The starting design was a nanobody directed at the YjbR protein from Pseudonocardiaceae, and it sat with all three of its CDR loops against the target.

The target sequence: MNEITNGLQALVARDFQFAHPRDADGGLVAVVGIRVHRGVFDIVQLFSEHEADAARIPGDEPDVLFPSKVLWRTTGPAHEVIAELLALSEPAPDLGAQPTGCWLPTHAGRSTWLAATA

The starting nanobody: QLQLQESGPGLVKPSETLSLTCTVSGGSVDDPFVLWGWIRQPPGKGLEWIGHILLNVLKFYEPSLENRVTISVDTSKNQFSLKLSSVTAADTAVYYCAREDLSTGEEHRGQGTLVTVSS

This is the structural model for those sequences.
Amino acid sequence: MNEITNGLQALVARDFQFAHPRDADGGLVAVVGIRVHRGVFDIVQLFSEHEADAARIPGDEPDVLFPSKVLWRTTGPAHEVIAELLALSEPAPDLGAQPTGCWLPTHAGRSTWLAATA
Amino acid sequence: QLQLQESGPGLVKPSETLSLTCTVSGGSVDDPFVLWGWIRQPPGKGLEWIGHILLNVLKFYEPSLENRVTISVDTSKNQFSLKLSSVTAADTAVYYCAREDLSTGEEHRGQGTLVTVSS
Repeated sequence: MNEITNGLQALVARDFQFAHPRDADGGLVAVVGIRVHRGVFDIVQLFSEHEADAARIPGDEPDVLFPSKVLWRTTGPAHEVIAELLALSEPAPDLGAQPTGCWLPTHAGRSTWLAATA
Repeated sequence: QLQLQESGPGLVKPSETLSLTCTVSGGSVDDPFVLWGWIRQPPGKGLEWIGHILLNVLKFYEPSLENRVTISVDTSKNQFSLKLSSVTAADTAVYYCAREDLSTGEEHRGQGTLVTVSS
């Protein structure tokens, strides 16, 4: 419990922004955090205490929730996934795609813009 | 058994702050994979999402209300709250506290409490 709370606070301090995508029936799918920086997306998806994903993906990926290419990925219990994501080093500077943010669905067909903060 | 009960004043004057509390029994407000929040139904209209929170860390608010809404948790009382500032007659509604369990997909609501904004 405290470990998850501390992990989420650390992700927020790193400028991760969070949303909660919903399926077509309005059901909550996940809590998703995204940081947009240096030509990549860092993403975490929380499904339950024992099921979470984290990935670093190229900034030119069209769908951040279902990427075709990944630079790094881990899955497992939420506290371990968050800890591994927090331990991930900054990417090298890259002259490739430089997204300014991404759209993430939130609810009832609505989306929110999660802007790059660094 | 899980129960959610809204409490607070039923009448609020324009420009003041609407303040409601949800008391939770049969569950814990500091559950790491449960979202706690508020929805409302204005007279003759559909349900409107206000916002919800996870662990008092991640806060999600309806964008049109974001500047006027605060949702917070008091773990010592097993309660969470809504404050909506600068109310107008458009904020008159039945307010429901709500629980969404991320792991199971289960949803629960309280019975609702009518709040009327009137001078």

Every structure here was predicted, and every outcome was computed from those structures rather than measured. Numbering runs sequentially along each chain, with no antibody scheme.

In CDR1, F33 rested against target L46, S48, E49 and A78, and L35 met target L28. In CDR2, V57, L58 and F60 covered a stretch from the target's helical L8 and Q9 to its F18, A19 and H20. In CDR3, L102 lay on target L28, A30 and F47, while E100 formed a salt bridge with target R22. From the framework, W49 touched target H20 and H107, and E62 paired with target R110.

## Mutant 1

The first substitutions in the binder were L to F at position 35 and L to A at position 55. L35 had touched target L28, and L55 had grazed target I4, T5 and L8. Predicted affinity fell sharply. The mutant could not be placed reliably on the target, so there were no contacts to explain the loss.

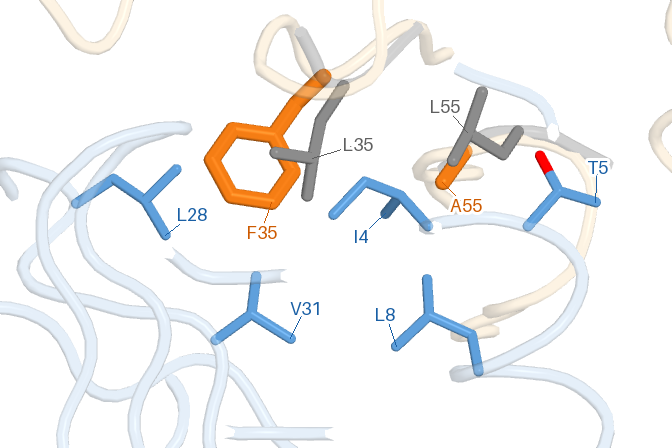
L to F at 35 and L to A at 55, overlaid on the earlier pose, with old side chains gray, new ones orange, and target I4, T5, L8, L28 and V31 blue. These views use one predicted model apiece and draw its polar contacts as dashes; the text counts only contacts that most of the models share.

## Mutant 2

Next came F to Y at positions 33 and 60, with L to G at position 58. F33 had occupied the patch around target L46, while L58 and F60 shared target F18. Computed binding went far down, and no dependable pose emerged. Adding hydroxyls at packed positions or removing the leucine side chain could each have been costly.

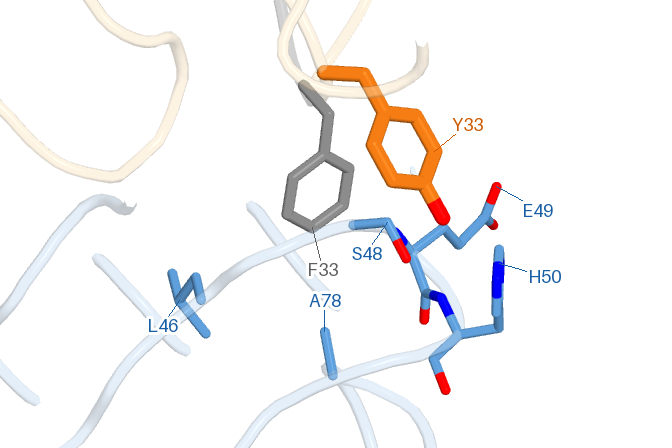
F to Y at 33, overlaid on the earlier pose beside target L46, S48, E49 and A78.

## Mutant 3

F to H at position 33 was paired with V to Q at position 57, changing the ring beside target L46 and the valine on target L8 and Q9. This was a much poorer predicted binder. Its placement was again uncertain, though both substitutions put polar groups where nonpolar contact may have been needed.

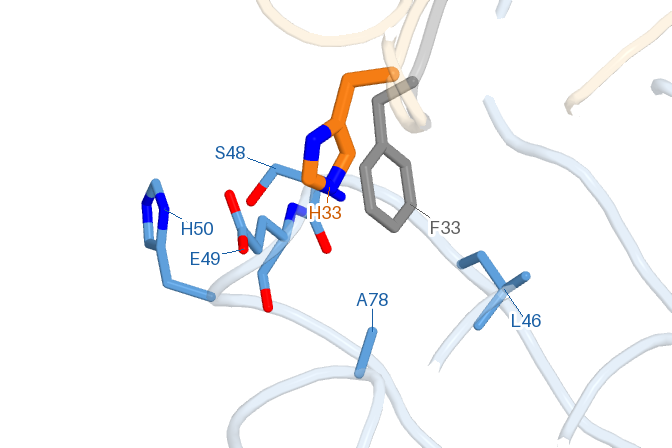
F to H at 33, overlaid on the earlier pose near target L46, S48, E49 and A78.

## Mutant 4

This mutant combined L to F at position 54 with S to A at position 103. L54 had only brushed target L8, as S103 had target F47, S48 and E49. Predicted affinity rose, and this became the best design so far. F54 packed against target L8 and V31, and A103 against target S48. Binder L55 settled onto target L8, while L35 left target L28. The larger ring plausibly filled a hydrophobic gap, although the substitutions were not separated.

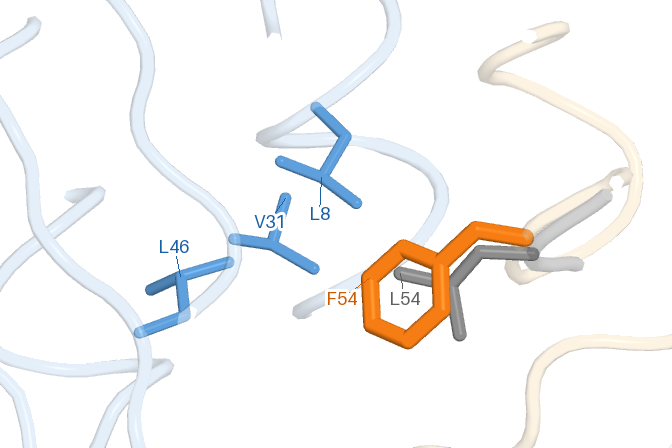
L to F at 54, with target L8, V31 and L46.

## Mutant 5

D to S at position 30 altered a residue with no lasting target contact, and A to S at position 103 reverted the one on target S48. Computed binding was essentially unchanged, and neither substitution was kept. S30 made no steady contact, and S103 again skimmed the surface. This suggested that the preceding gain owed more to F54 than to A103.

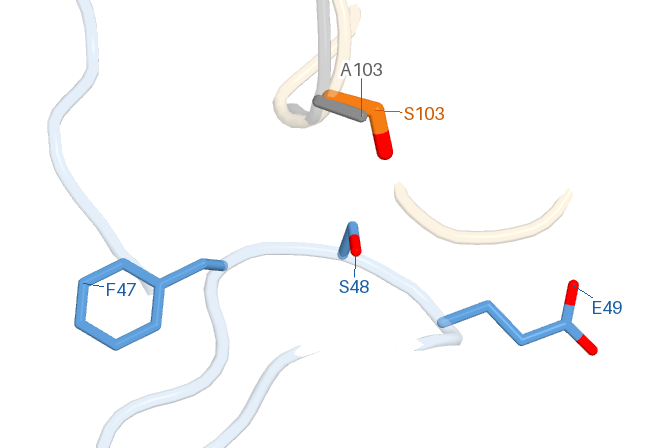
A to S at 103, with target F47, S48 and E49.

## Mutant 6

Mutant 4 then received D to E at position 31, L to F at position 35 and A to S at position 103. D31 had no steady partner, L35 now touched target H20, and A103 touched target S48. The result was a better predicted binder, and all three were carried forward.

F35 spanned target H20, L28 and V31, and binder H52 joined it on H20. E31 stayed free, and S103 held target S48. The ring's broader packing seemed the likeliest cause, but it was not isolated. The same substitution had appeared in mutant 1, so its company evidently mattered.

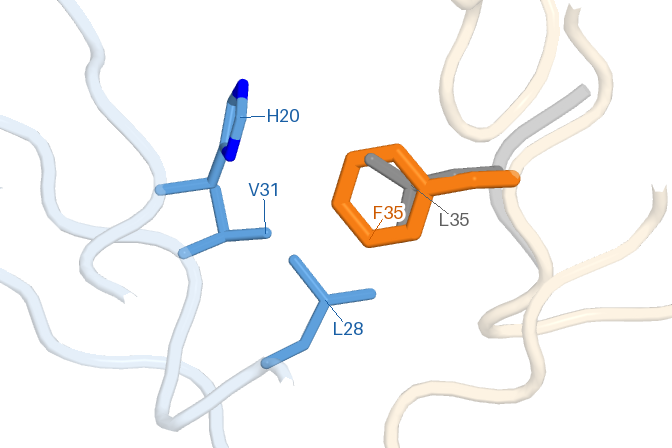
L to F at 35, with target H20, L28 and V31.

## Mutant 7

L to K at position 102 and S to R at position 103 put positive charges into CDR3. L102 had covered target L28, A30 and F47, and S103 had met target S48. Predicted affinity dropped steeply. K102 hydrogen-bonded to the backbone of target L28 and V29 but left F47, while R103 formed a salt bridge with target E49. The new polar bonds probably did not repay the cost of drawing charges out of water and losing leucine's packing.

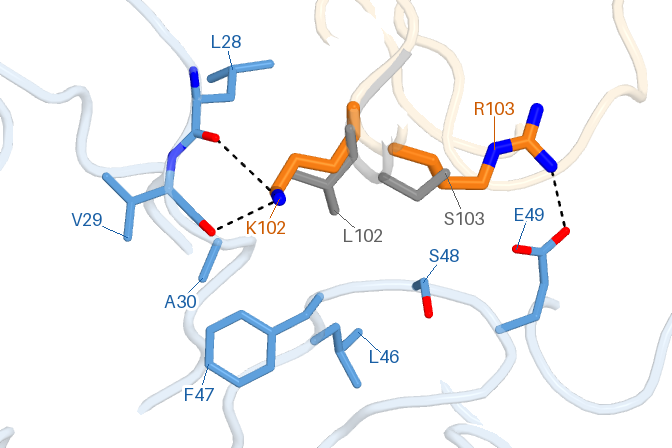
L to K at 102 and S to R at 103, with target L28, V29, A30, F47 and E49.

## Mutant 8

Here the substitutions were V to H at position 57, E to Q at position 100 and L to M at position 102. The old residues had touched, respectively, the target's helix at T5, L8 and Q9, its R22 and L28, and its L28, A30 and F47. The combination was expected to hurt badly. H57 kept only target Q9, neutral Q100 lost the salt bridge, and M102 traded target L28 for V31. The missing charge pair was one plausible cause among several.

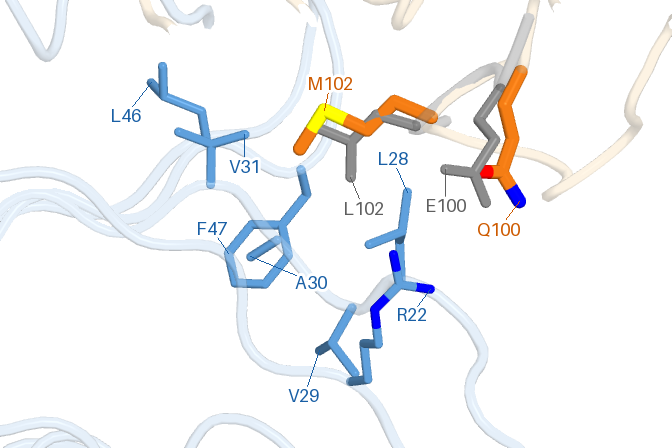
L to M at 102 and E to Q at 100, with target R22, L28, A30, V31 and F47.

## Mutant 9

F to Y at position 54 came with F to L at position 60. F54 had bridged target L8 and V31, and F60 had lain along target F18, A19 and H20. Computed binding went down. Y54 hydrogen-bonded to target T5 but left V31, and L60 retained only target H20. Neighboring contacts rearranged, with binder H52 gaining a hydrogen bond to target R22. Lost nonpolar packing apparently outweighed these additions.

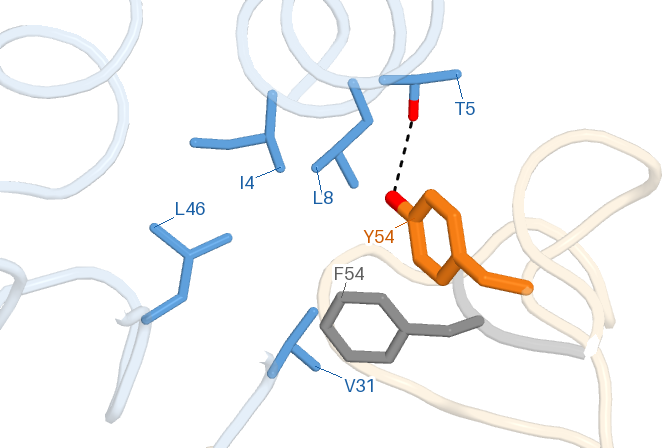
F to Y at 54, with target T5, L8 and V31.

## Mutant 10

P to I at position 32 and S to I at position 103 changed the residues resting on target E49 and S48. This made a poorer predicted binder. Both isoleucines kept those partners, but binder F33 exchanged target A78 for F47, L102 lost target F47, and V57 lost target T5. The branched side chains may have nudged their neighbors out of place.

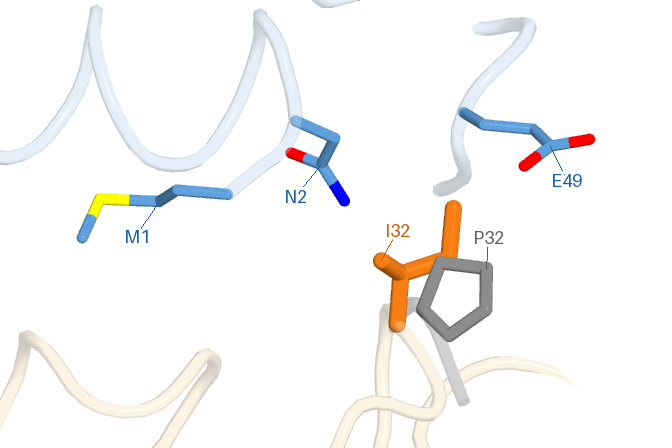
P to I at 32, with target M1, N2 and E49.

## Mutant 11

L to Y at position 58 accompanied F to I at position 60. L58 had touched target L8 and F18, and F60 had covered target F18 through H20. Predicted affinity fell a long way. Y58 hydrogen-bonded to the backbone of target F18, but both it and binder V57 lost target L8, and I60 reached only target H20. A hydrogen bond again seemed poor compensation for hydrophobic contact.

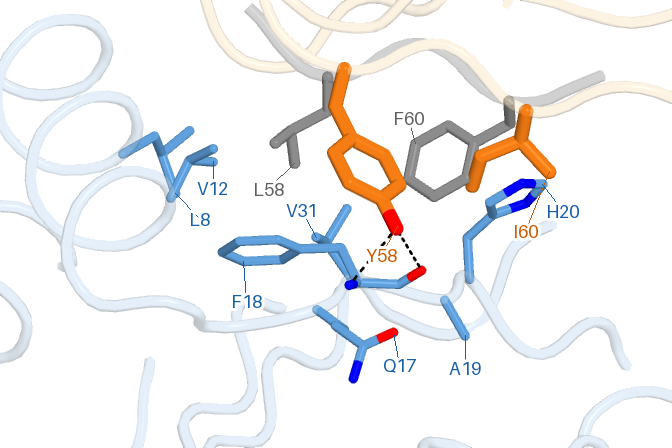
L to Y at 58 and F to I at 60, with target L8, F18, A19 and H20.

## Mutant 12

This mutant carried F to W at position 35, F to Y at position 60 and S to G at position 103. Both phenylalanines had leaned on target H20, and the serine on target S48. Computed binding went down heavily. W35 kept the same partners, whereas Y60 swapped packing on target F18 and A19 for a hydrogen bond to the F18 backbone. G103 made a backbone hydrogen bond with target L28. Reduced packing at 60 or a more flexible CDR3 might have been responsible.

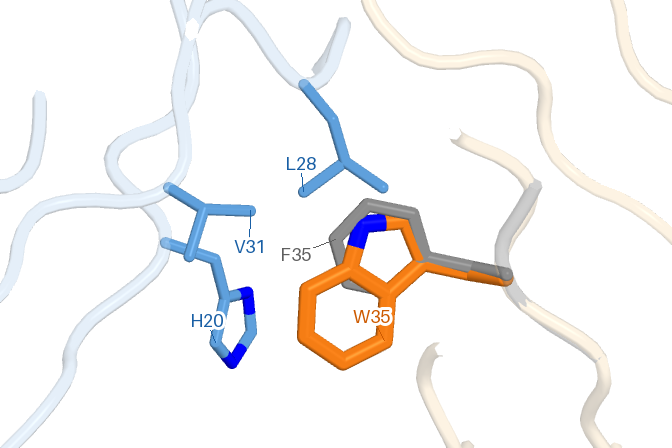
F to W at 35, with target H20, L28 and V31.

## Mutant 13

P to D at position 32 was combined with F to L at position 35. P32 had touched target E49, and F35 had spanned target H20, L28 and V31. The predicted binder was far poorer. The pose shifted, leaving D32 without a stable partner and L35 on target T5. Binder H52 lost target H20, and F33 lost target A78. Repulsion between the aspartate and target E49, or removal of the ring, could have unseated it.

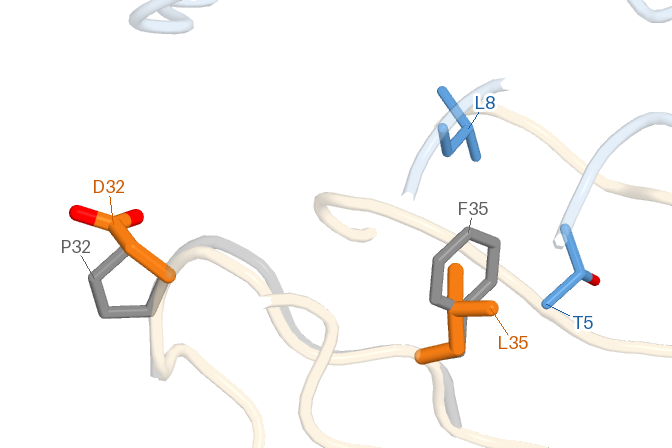
F to L at 35 and P to D at 32, with the old binder overlaid on the new pose near target T5 and L8.

## Mutant 14

F to V at position 54 and L to I at position 58 changed residues that shared target L8 and also reached target V31 and F18, respectively. The pair was expected to hurt greatly. V54 held only target V31, I58 kept its partners, and binder S103 lost target S48. Valine was probably too short to bridge the gap, though isoleucine's different branching may also have mattered.

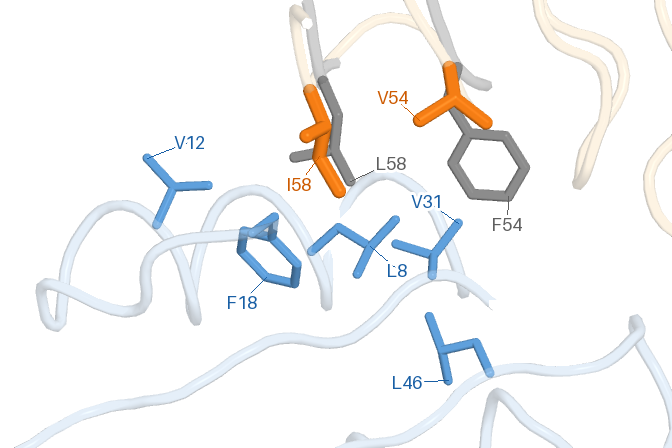
L to I at 58 and F to V at 54, with target L8, F18 and V31.

## Mutant 15

P to L at position 32 came with K to T at position 59. P32 had rested on target E49, while K59 had no regular contact. Computed binding went up, and this replaced mutant 6 as the best design so far. L32 reached target N2 as well as E49, and binder F33 added target F47, though V57 lost target T5. Leucine's reach may have helped, but an indirect effect of T59, which also lacked a steady partner, could not be excluded.

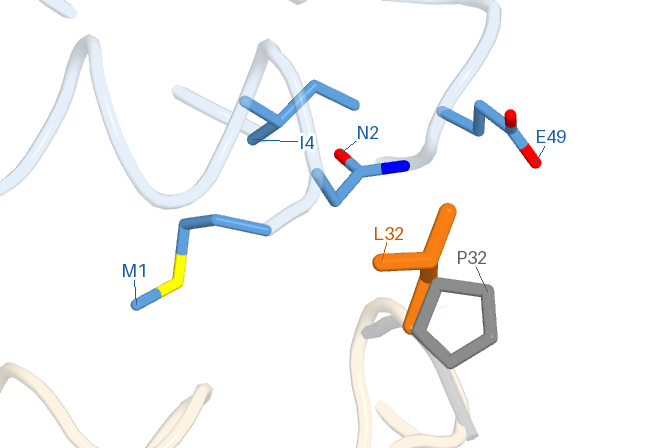
P to L at 32, with target M1, N2, I4 and E49.

## Mutant 16

The next substitutions were H to L at position 52, E to W at position 100 and L to V at position 102. H52 had touched target H20, E100 had paired with target R22, and L102 had covered target L28, A30 and F47. Predicted affinity fell markedly. L52 and W100 both met target L28, but the salt bridge vanished, V102 touched only target V29, and binder W49 lost target H20. Added hydrophobic bulk apparently could not replace the charge pair and leucine's fit.

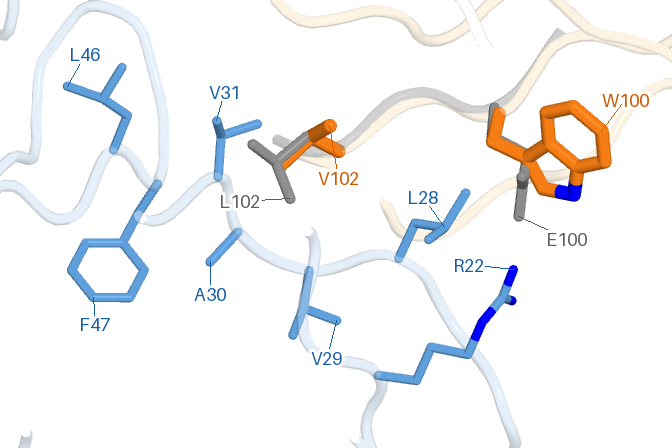
L to V at 102 and E to W at 100, with target R22, L28, V29, A30 and F47.

## Mutant 17

L to F at position 32 and F to L at position 33 swapped two neighbors. L32 had touched target N2 and E49, while F33 had nestled among target I4, L46 through E49, and A78. This was a much poorer predicted binder. F32 kept the same partners, but L33 held only target S48 and E49. The ring at 33 was probably needed to reach the hydrophobic part of that patch.

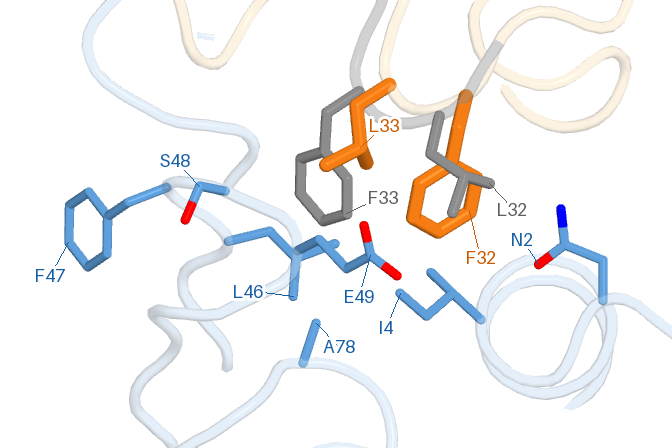
F to L at 33 and L to F at 32, with target N2, I4, L46, F47, S48, E49 and A78.

## Mutant 18

F to T at position 54 was joined by L to F at position 102. F54 had lain on target L8 and V31, and L102 on target L28, A30 and F47. Computed binding declined. T54 made no lasting contact, and F102 touched target L28 and V31. Binder F33, W49 and E100 also lost some packing, although L32 gained target I4. A ring at 102 seemingly could not make up for the one removed at 54.

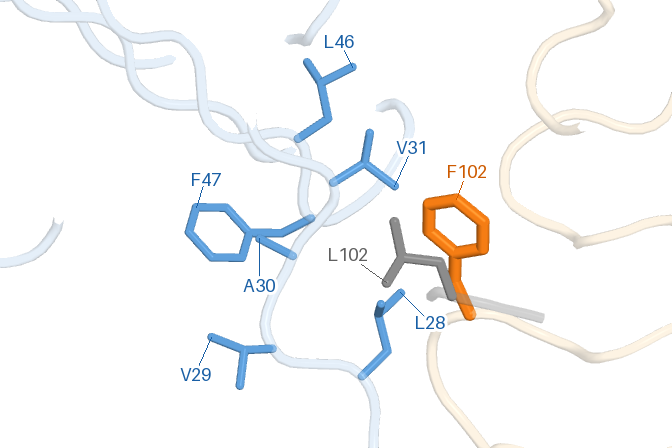
L to F at 102, with target L28, A30, V31 and F47.

## The resulting design

Mutant 15 was the best overall, and a far better predicted binder than the start. It carried D to E at position 31, P to L at position 32, L to F at position 35, L to F at position 54 and K to T at position 59.

Its sequence: QLQLQESGPGLVKPSETLSLTCTVSGGSVDELFVFWGWIRQPPGKGLEWIGHIFLNVLTFYEPSLENRVTISVDTSKNQFSLKLSSVTAADTAVYYCAREDLSTGEEHRGQGTLVTVSS

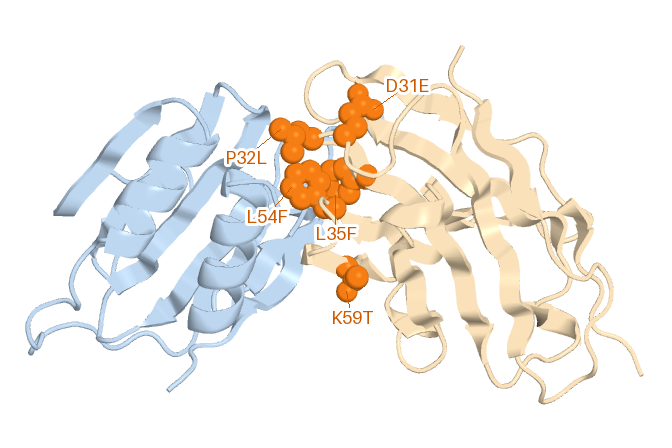
The whole final complex, with the target pale blue, the binder pale orange and side chains that differ from the start as orange spheres.

For this target, the predictions favored a broad hydrophobic face built on phenylalanines. Binder F33 sat against target L46, F47 and A78, F35 against target H20, L28 and V31, F54 between target L8 and V31, and F60 along target F18 through H20. Around these rings they favored aliphatic side chains, with L32 near target N2 and E49, L55, V57 and L58 on the helix bearing target L8, and L102 across target L28, A30 and F47. They also favored keeping an acid at binder position 100, opposite target R22, and a small serine or alanine at 103.

Because substitutions came in groups, the warnings for single positions remained inferences. The predictions disfavored mutants that shrank the rings or made them more polar, removed the acid at 100, placed an acid beside target E49, or put positive charges at 102 and 103. Above all, they favored preserving well-fitted nonpolar packing over trading it for new hydrogen bonds.